# Reading an antibody interface with a bacterial HNH endonuclease

The starting design is an antibody Fv that sits mainly on the loops of its target, a bacterial HNH endonuclease, and also touches a helix and a strand. All structures and binding outcomes here come from computation, not experiment.

Target sequence: MNTENKTFNIVEAAKAQKQYCDENPSPHFAPTSGRCWSCSRNIYEAVNHKGSEWNGVKYPDYVTGISVEKAGRELVTGCPHCNRSYCD

Starting design: VH: QVQLQQSGPRLVRPSQTLSLTCAISGDSISSGDSPLSWIRQSPSRGLEWLGRTIPYLGWRNKYAVSVESRITVNPDTSRNQFTLQLNSVTPEDTALYYCARQDADIETNELTFYWGQGTLVTVSS VL: QSALTQPASVSGSPGQSITISCTGTSSVVRDNVNVHWYQQHPDKAPKVLLYEDSKRASGVSSRFSGSKSGNTASLTISGLQAEDQADYHCQSVTSGGEWVFGGGTKLTVL

In silico complex, binder last:
Amino acid sequence: MNTENKTFNIVEAAKAQKQYCDENPSPHFAPTSGRCWSCSRNIYEAVNHKGSEWNGVKYPDYVTGISVEKAGRELVTGCPHCNRSYCD
Amino acid sequence: QVQLQQSGPRLVRPSQTLSLTCAISGDSISSGDSPLSWIRQSPSRGLEWLGRTIPYLGWRNKYAVSVESRITVNPDTSRNQFTLQLNSVTPEDTALYYCARQDADIETNELTFYWGQGTLVTVSS
Amino acid sequence: QSALTQPASVSGSPGQSITISCTGTSSVVRDNVNVHWYQQHPDKAPKVLLYEDSKRASGVSSRFSGSKSGNTASLTISGLQAEDQADYHCQSVTSGGEWVFGGGTKLTVL
């Protein structure tokens, strides 16, 4: 069994989160467009970040974003890129 | 085509409330989650964001710290407009005031920015 | 004082390229915090040129390009034309959700 693949697709993730919120009695906290009102990036878009080196330790490149799979199985309450919460 | 049309007085006396209106045509102010902002511009401070409301979870406001004790931004969905109220004005509030709207297209992931024409407001005795 | 620093003025001759910088602390200019660029002609509202560091707004010439490295965003105008003479503003958003603008740059085309 493979580790769960991450699919990044803005339209499909937005649909998945809407469906999740329709099926689970909770507010839809995430912006309906996916556009973070704080950093302007789309929360469902994959954003690549270059790795760094600190104190002799190399840190690898990494990706932020909310996958279709994640949007379909849990409540999205914040921006994965800038960590802004949408719950207050 | 979305357009923003501003209206309001051009002269306000110190200690009074500045009230401006931004009317939107071509789309509803409550469609999507488009932020509706007020921005002002003066020679000494340049462009200065004052605050916004968004049609998100029942209209959510955020204001600049510098004016948060004096500002209110109110949507009016029935008239398809939103207003700025700035209380207790002083001559330092003299500026060219703009309203703005930011739209997102989920299909293309594009942002579109709309600005009103500007209203010069002078605060003077 | 503005949280974003731009040169007060830049100049160039027709056909040349110029670059306008926008520098801030890492709280307002960094890898995953977007910078937008606006052009403002006299007596006109600002018009967005670039959003998300480098994406051109609809109808904006490919002569306008943007980049960001470290804590500095840059707007480059190639093939400079007389109508490019205007004020240029950069804009970012703080972690608290406030929009911040640079002080603006007056571009003169000589």

Residues are numbered sequentially along each chain, not by an antibody scheme. Heavy-chain CDR-H1 and CDR-H2 cover the target from Phe29 to Ser33, along with Trp37, while CDR-H3 reaches target Ile10 and Arg35. Light-chain residues also meet target Arg35 and gather around target Arg41.

Each mutant is built on the baseline, the best design so far, and compared with it. Its substitutions carry forward only if it ranks higher.

## 1. Heavy-chain N109Q, light-chain D53E

Heavy-chain Asn109 rests against target Ile10 and hydrogen-bonds to Arg35, Asn42 and Glu45, while light-chain Asp53 forms a salt bridge with target Arg41. What if both side chains grow by one carbon?

The mutant ranks lower. Its binding position is uncertain, but the extra length may misalign either polar group.

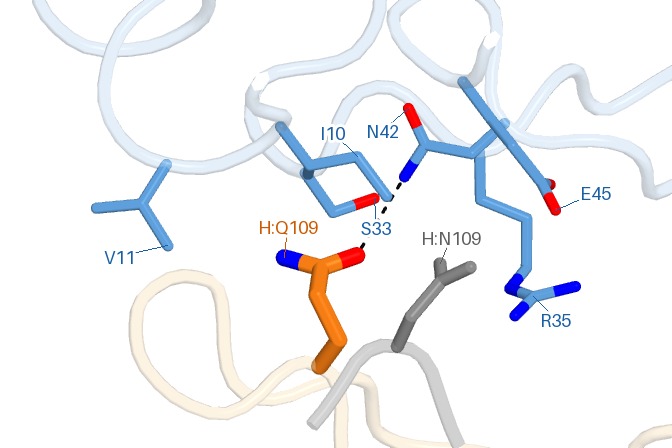
Heavy-chain N109Q near target Ile10, Arg35, Asn42 and Glu45, with the old side chain gray, the new one orange and target residues blue. Each close-up shows one of several predicted models, with close polar atoms joined by dashes; the description keeps to bonds found in a majority of the models.

## 2. Heavy-chain R60Y and N109Y

Heavy-chain Arg60, in CDR-H2, forms a salt bridge with target Asp88, and heavy-chain Asn109 bonds around target Arg35. How does tyrosine fare at both positions?

The predicted loss is large, and the complex cannot be modelled reliably. A missing charge pair or a ring crowding the polar site could be responsible.

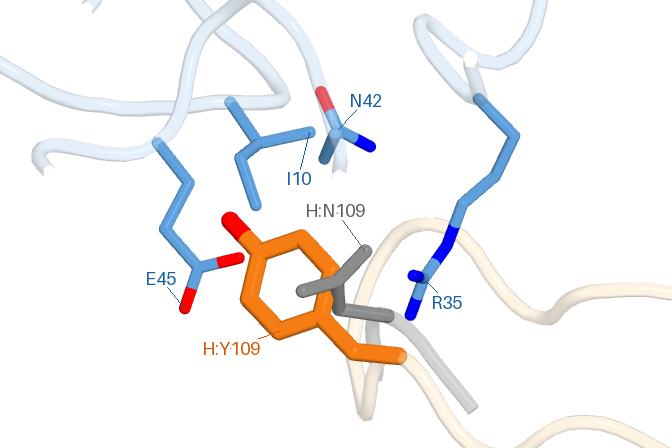
Heavy-chain N109Y, laid onto the earlier design's pose, near target Ile10, Arg35, Asn42 and Glu45.

## 3. Heavy-chain R60I and N109S

What if isoleucine replaces that partner of target Asp88, and a small serine replaces the asparagine beside target Arg35?

This pair ranks far lower, with no dependable placement. Serine may be too short for asparagine's bonds, though its effect cannot be separated from that of R60I.

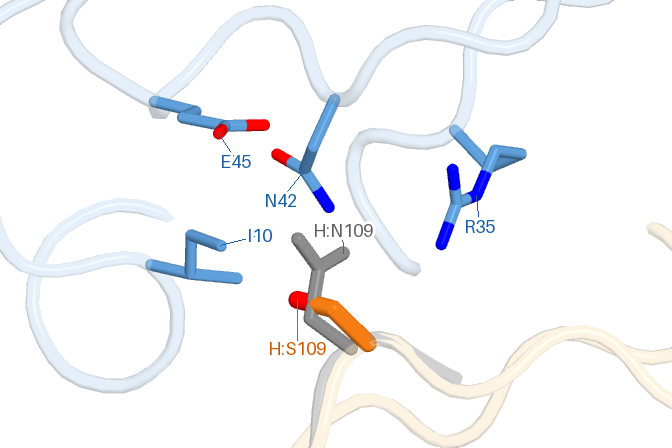
Heavy-chain N109S with target Ile10, Arg35, Asn42 and Glu45.

## 4. Heavy-chain P35I

Heavy-chain Pro35, in CDR-H1, has no consistent contact with the target. What does isoleucine do here?

The ranking hardly moves. Isoleucine lies against target Trp37, a natural hydrophobic partner, and heavy-chain Asp33 gains packing with target Thr32, but these additions apparently count for little.

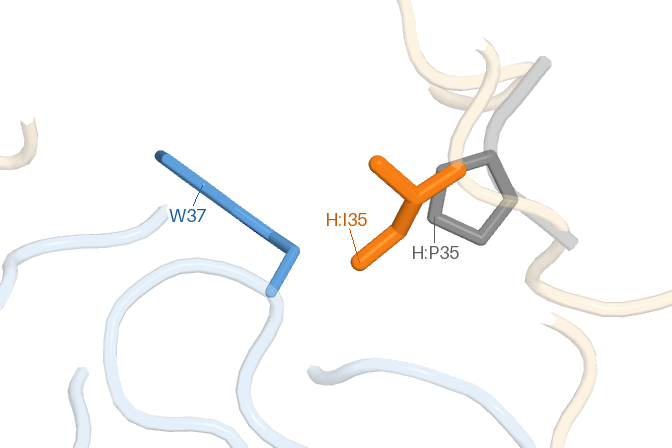
Heavy-chain P35I beside target Trp37.

## 5. Heavy-chain D33I, I106E and E107D, light-chain N32G

Heavy-chain Asp33 hydrogen-bonds to target Thr32 and Ser33, heavy-chain Ile106 contacts target Ile10 and Ser33, and heavy-chain Glu107 grazes target Val11. Light-chain Asn32 meets target Arg41 and His49. What follows when all four change?

Affinity is expected to fall sharply, and the new contacts are uncertain. Plausible causes include removing aspartate's hydrogen bonds and placing a charge against the hydrophobic target Ile10.

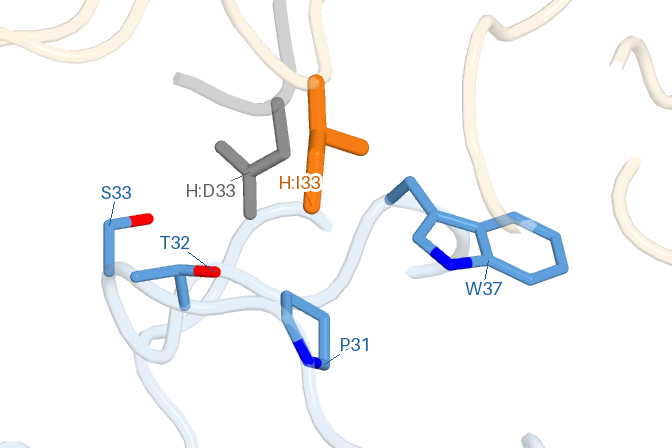
Heavy-chain D33I with target Pro31, Thr32, Ser33 and Trp37.

## 6. Light-chain S95T and G97N

In CDR-L3, light-chain Ser95 skims target Arg84, and light-chain Gly97 skims target Trp37 and Ser38. Do larger polar residues matter?

Predicted affinity stays about level. The asparagine hydrogen-bonds to target Ser38, while the threonine finds no lasting partner. The new bond may merely replace one with water.

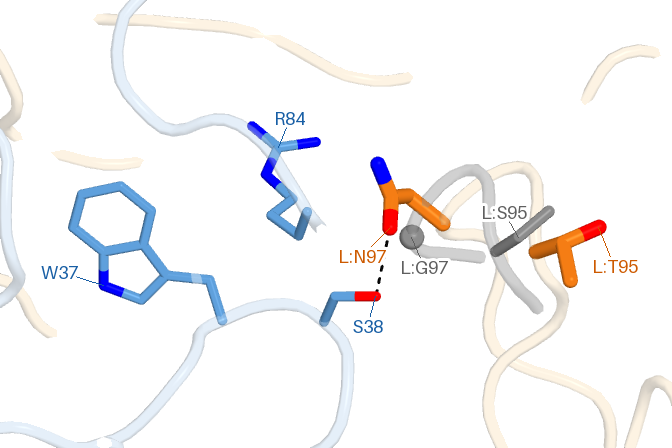
Light-chain G97N and S95T near target Trp37, Ser38 and Arg84.

## 7. Heavy-chain N109T

Heavy-chain Asn109 links CDR-H3 to target Arg35, Asn42 and Glu45. What happens when threonine alone takes its place?

The result is a large predicted loss, attributable this time to one position. No trustworthy complex emerges, but asparagine's amide and exact reach probably both matter, which fits the earlier replacements too.

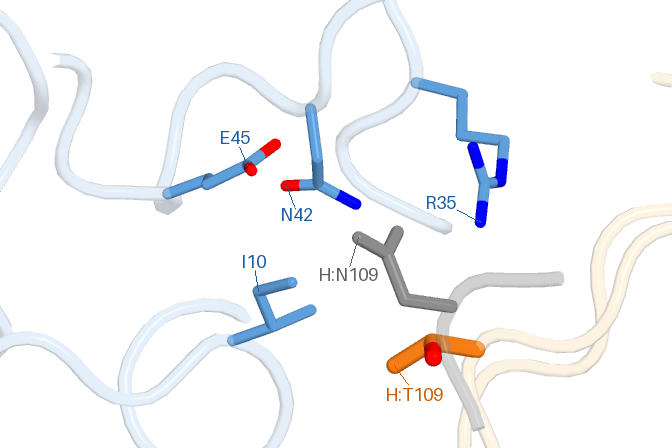
Heavy-chain N109T with target Ile10, Arg35, Asn42 and Glu45.

## 8. Heavy-chain Y56F and R60L, light-chain D31N and N34Y

Heavy-chain Tyr56 bonds to the backbone of target Phe29 and Ala30, and heavy-chain Arg60 pairs with target Asp88. Light-chain Asp31 and Asn34 bond to target Arg41, the latter also to the target Cys39 backbone. How does this combination compare?

It ranks about the same. The bonds to target Phe29, Ala30, Cys39 and Asp88 disappear, but phenylalanine still touches Phe29, leucine meets Trp37, and both light-chain residues still hold Arg41. New packing may offset the polar losses.

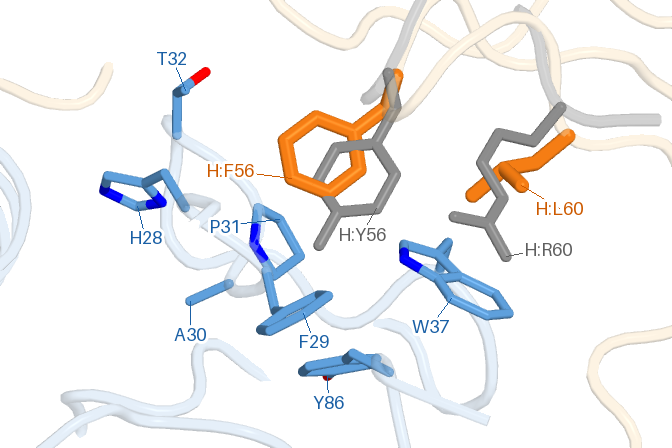
Heavy-chain Y56F and R60L near target Phe29, Ala30, Trp37 and Tyr86.

## 9. Light-chain G97D

Light-chain Gly97 only brushes target Trp37 and Ser38. What does a negative charge do there?

Little change in affinity is expected. Aspartate bonds to target Ser38 and forms a salt bridge with Arg84, yet the cost of shedding water may cancel the benefit.

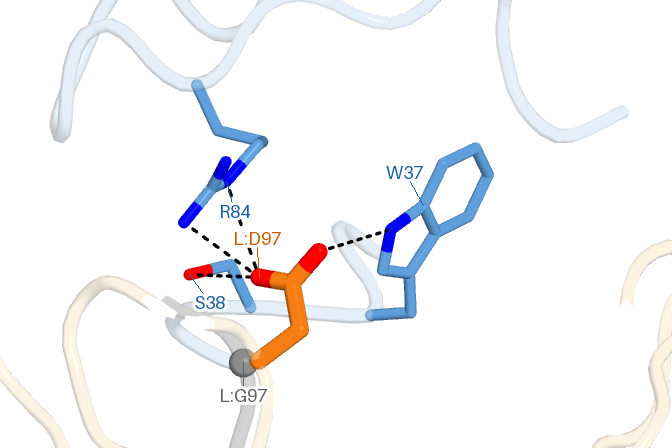
Light-chain G97D with target Trp37, Ser38 and Arg84.

## 10. Light-chain N34Y

Light-chain Asn34, in CDR-L1, bonds to target Arg41 and the Cys39 backbone. How does tyrosine behave on its own?

The mutant roughly ties the baseline. Tyrosine loses target Cys39 but keeps its bond and packing with Arg41, suggesting that the Cys39 bond is dispensable.

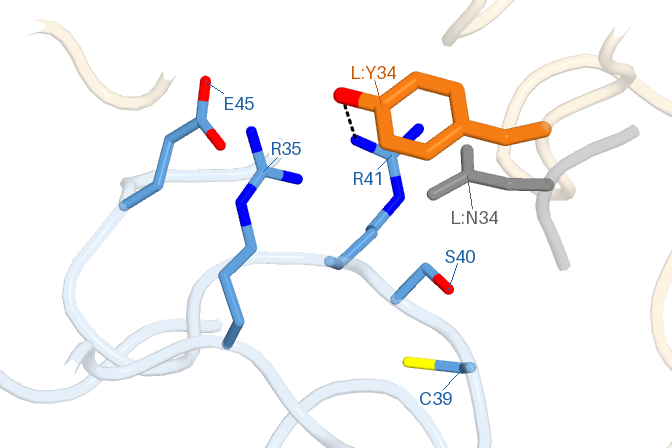
Light-chain N34Y near target Cys39, Ser40 and Arg41.

## 11. Heavy-chain L111H, light-chain E52Q

Heavy-chain Leu111 lies against target Arg35, which also forms a salt bridge with light-chain Glu52 in CDR-L2. What if the leucine turns polar and the glutamate neutral?

Together they are expected to reduce affinity greatly. The binding geometry is unresolved, but target Arg35 probably loses nonpolar support, its countercharge or both.

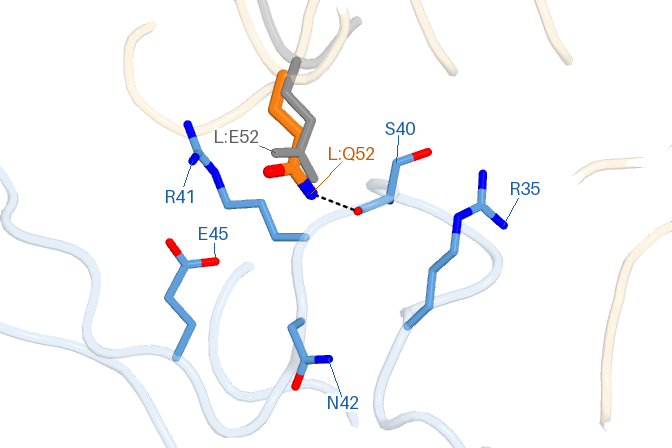
Light-chain E52Q near target Arg35, Arg41 and Glu45.

## 12. Heavy-chain G32D, D33I, R52F and L111Q

Heavy-chain Gly32 and Arg52 graze target Thr32 and Trp37, respectively. Heavy-chain Asp33 bonds to target Thr32 and Ser33, and heavy-chain Leu111 supports target Arg35. Where does replacing them leave the design?

It ranks far lower and has no well-defined placement. D33I and the removal of Leu111 each appeared in an earlier large predicted loss, making them suspects, though neither is tested alone.

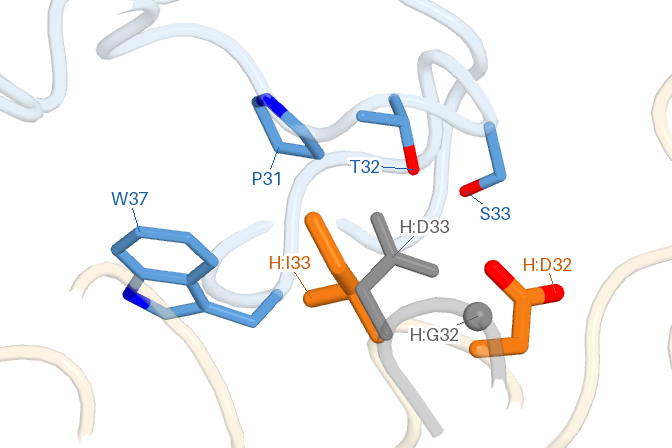
Heavy-chain D33I and G32D with target Pro31, Thr32, Ser33 and Trp37.

## 13. Light-chain A57P

Light-chain Ala57, in CDR-L2, makes no regular contact with the target. Does a rigid proline make a difference?

The prediction is essentially unchanged. Proline also stays clear of the target, and the loop seems to accommodate it.

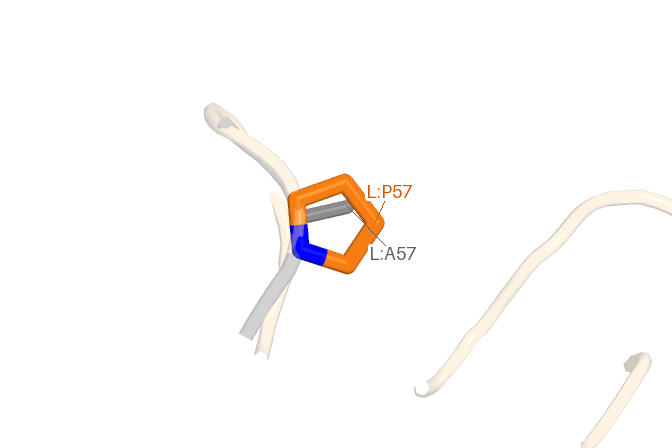
Light-chain A57P, with no target residue close enough to draw.

## 14. Heavy-chain N109W, light-chain S95L

Heavy-chain Asn109 bonds to target Arg35, Asn42 and Glu45, while light-chain Ser95 lightly touches target Arg84. What comes of bulkier, hydrophobic replacements?

A large predicted loss follows, without a reliable model of the complex. Tryptophan probably cannot reproduce asparagine's bonds, although S95L may contribute.

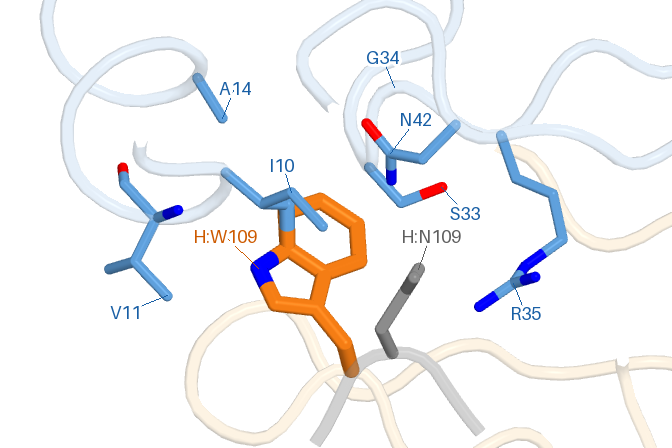
Heavy-chain N109W near target Ile10, Ala14, Arg35 and Asn42.

## 15. Heavy-chain G32D, P35I and I106L, light-chain G97D

Heavy-chain Ile106, in CDR-H3, contacts target Ile10 and Ser33. Heavy-chain Gly32 skims target Thr32, heavy-chain Pro35 lacks a steady partner, and light-chain Gly97 skims target Trp37 and Ser38. How do these substitutions fare together?

The mutant ranks higher, and all four enter the baseline. Leucine extends its packing to target Val11 and Ala14, and isoleucine meets target Trp37. Light-chain Asp97 engages target Ser38 and Arg84, while heavy-chain Asp32 still only grazes target Thr32.

Since P35I and G97D were each neutral alone, broader coverage of the hydrophobic helix is an appealing explanation, but the predicted gain belongs to the combination.

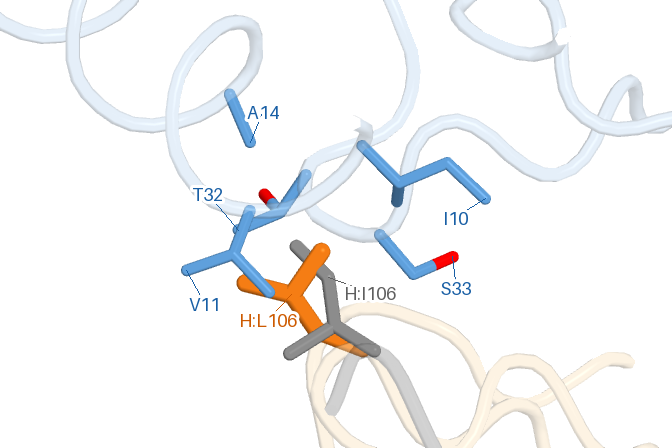
Heavy-chain I106L with target Ile10, Val11, Ala14 and Ser33.

## 16. Heavy-chain L106I, light-chain N32P

Heavy-chain Leu106 covers target Ile10, Val11, Ala14 and Ser33, and light-chain Asn32 now bonds to the target His81 backbone. What if isoleucine returns and proline enters CDR-L1?

The pair ranks level with the baseline and is not kept. Isoleucine gives up target Val11 and Ala14, while proline settles against target Arg41, His81 and Cys82. The two effects may cancel.

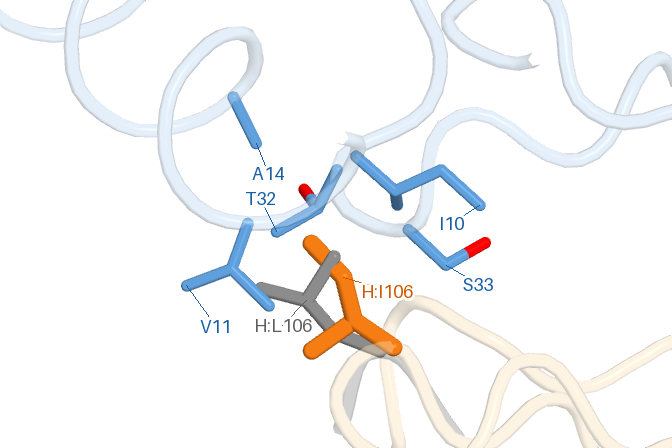
Heavy-chain L106I with target Ile10, Val11, Ala14 and Ser33.

## 17. Light-chain N32P

What if light-chain Asn32, bonded to the target His81 backbone, becomes proline while heavy-chain Leu106 stays?

This substitution is expected to enhance affinity and joins the baseline. Proline nestles against target His81 and Cys82, and its backbone bonds to target Arg41, which also gains a salt bridge with light-chain Asp31. The ring may add packing while steadying the loop.

The previous mutant differs only at heavy-chain position 106, so the comparison also favors leucine there.

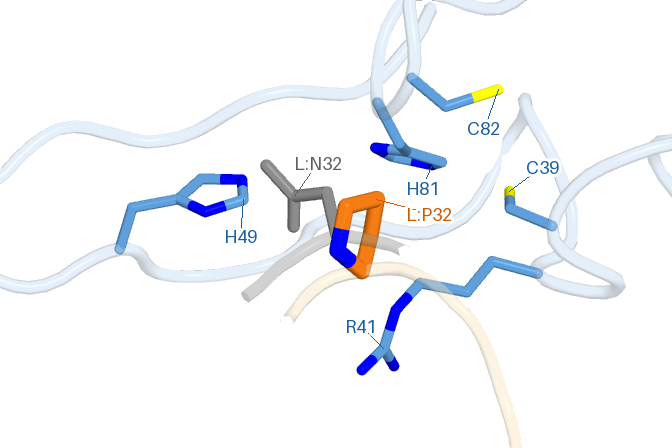
Light-chain N32P near target Arg41, His49, His81 and Cys82.

## 18. Heavy-chain Y56H, light-chain D97G

Heavy-chain Tyr56 now bonds to target His28 and Ala30 and rests against Ala30, Pro31 and Trp37. Light-chain Asp97 engages target Ser38 and Arg84. What do a smaller ring and a return to glycine bring?

They bring a predicted gain, and both are kept. Histidine bonds to the backbone of target His28, Phe29 and Ala30 while still touching Trp37, whereas glycine gives up aspartate's bonds. Histidine's fit to this backbone is the likelier cause, given that G97D was neutral earlier, but Y56H is not tested alone.

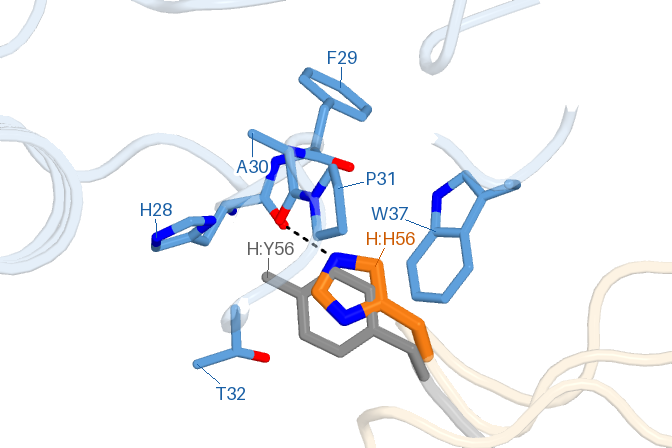
Heavy-chain Y56H with target His28, Phe29, Ala30 and Trp37.

## What this target wants from a binder

The best design, from mutant 18, ranks far higher than the start and has a confidently predicted interface. It carries heavy-chain G32D, P35I, Y56H and I106L, plus light-chain N32P.

Final design: VH: QVQLQQSGPRLVRPSQTLSLTCAISGDSISSDDSILSWIRQSPSRGLEWLGRTIPHLGWRNKYAVSVESRITVNPDTSRNQFTLQLNSVTPEDTALYYCARQDADLETNELTFYWGQGTLVTVSS VL: QSALTQPASVSGSPGQSITISCTGTSSVVRDPVNVHWYQQHPDKAPKVLLYEDSKRASGVSSRFSGSKSGNTASLTISGLQAEDQADYHCQSVTSGGEWVFGGGTKLTVL

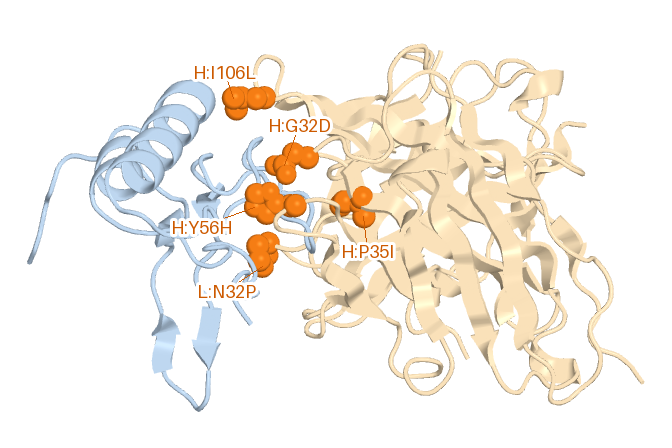
The whole final complex, with the target pale blue, the binder pale orange and side chains that differ from the start as orange spheres.

The predictions most clearly favor asparagine at heavy-chain 109, bonded to target Arg35 and Asn42. Every mutant replacing it ranks lower, whether the new residue is smaller, longer or aromatic. They also favor keeping heavy-chain Leu111 and light-chain Glu52 around target Arg35, and heavy-chain Asp33 at target Ser33, although that evidence comes from combined substitutions.

Around this core, the predictions favor leucine at heavy-chain 106 against the target helix and proline at light-chain 32 near target Arg41 and His81. A compact, hydrogen-bonding ring at heavy-chain 56 probably suits the target backbone from His28 to Ala30. Light-chain positions 34, 57 and 97 tolerate the alternatives tried.

The changes to avoid are those that disturb the partners of target Arg35, and possibly those that put a hydrophobic residue at heavy-chain 33 or a charge at heavy-chain 106. An extra hydrogen bond or salt bridge near target Ser38 and Arg84 brings no predicted gain by itself.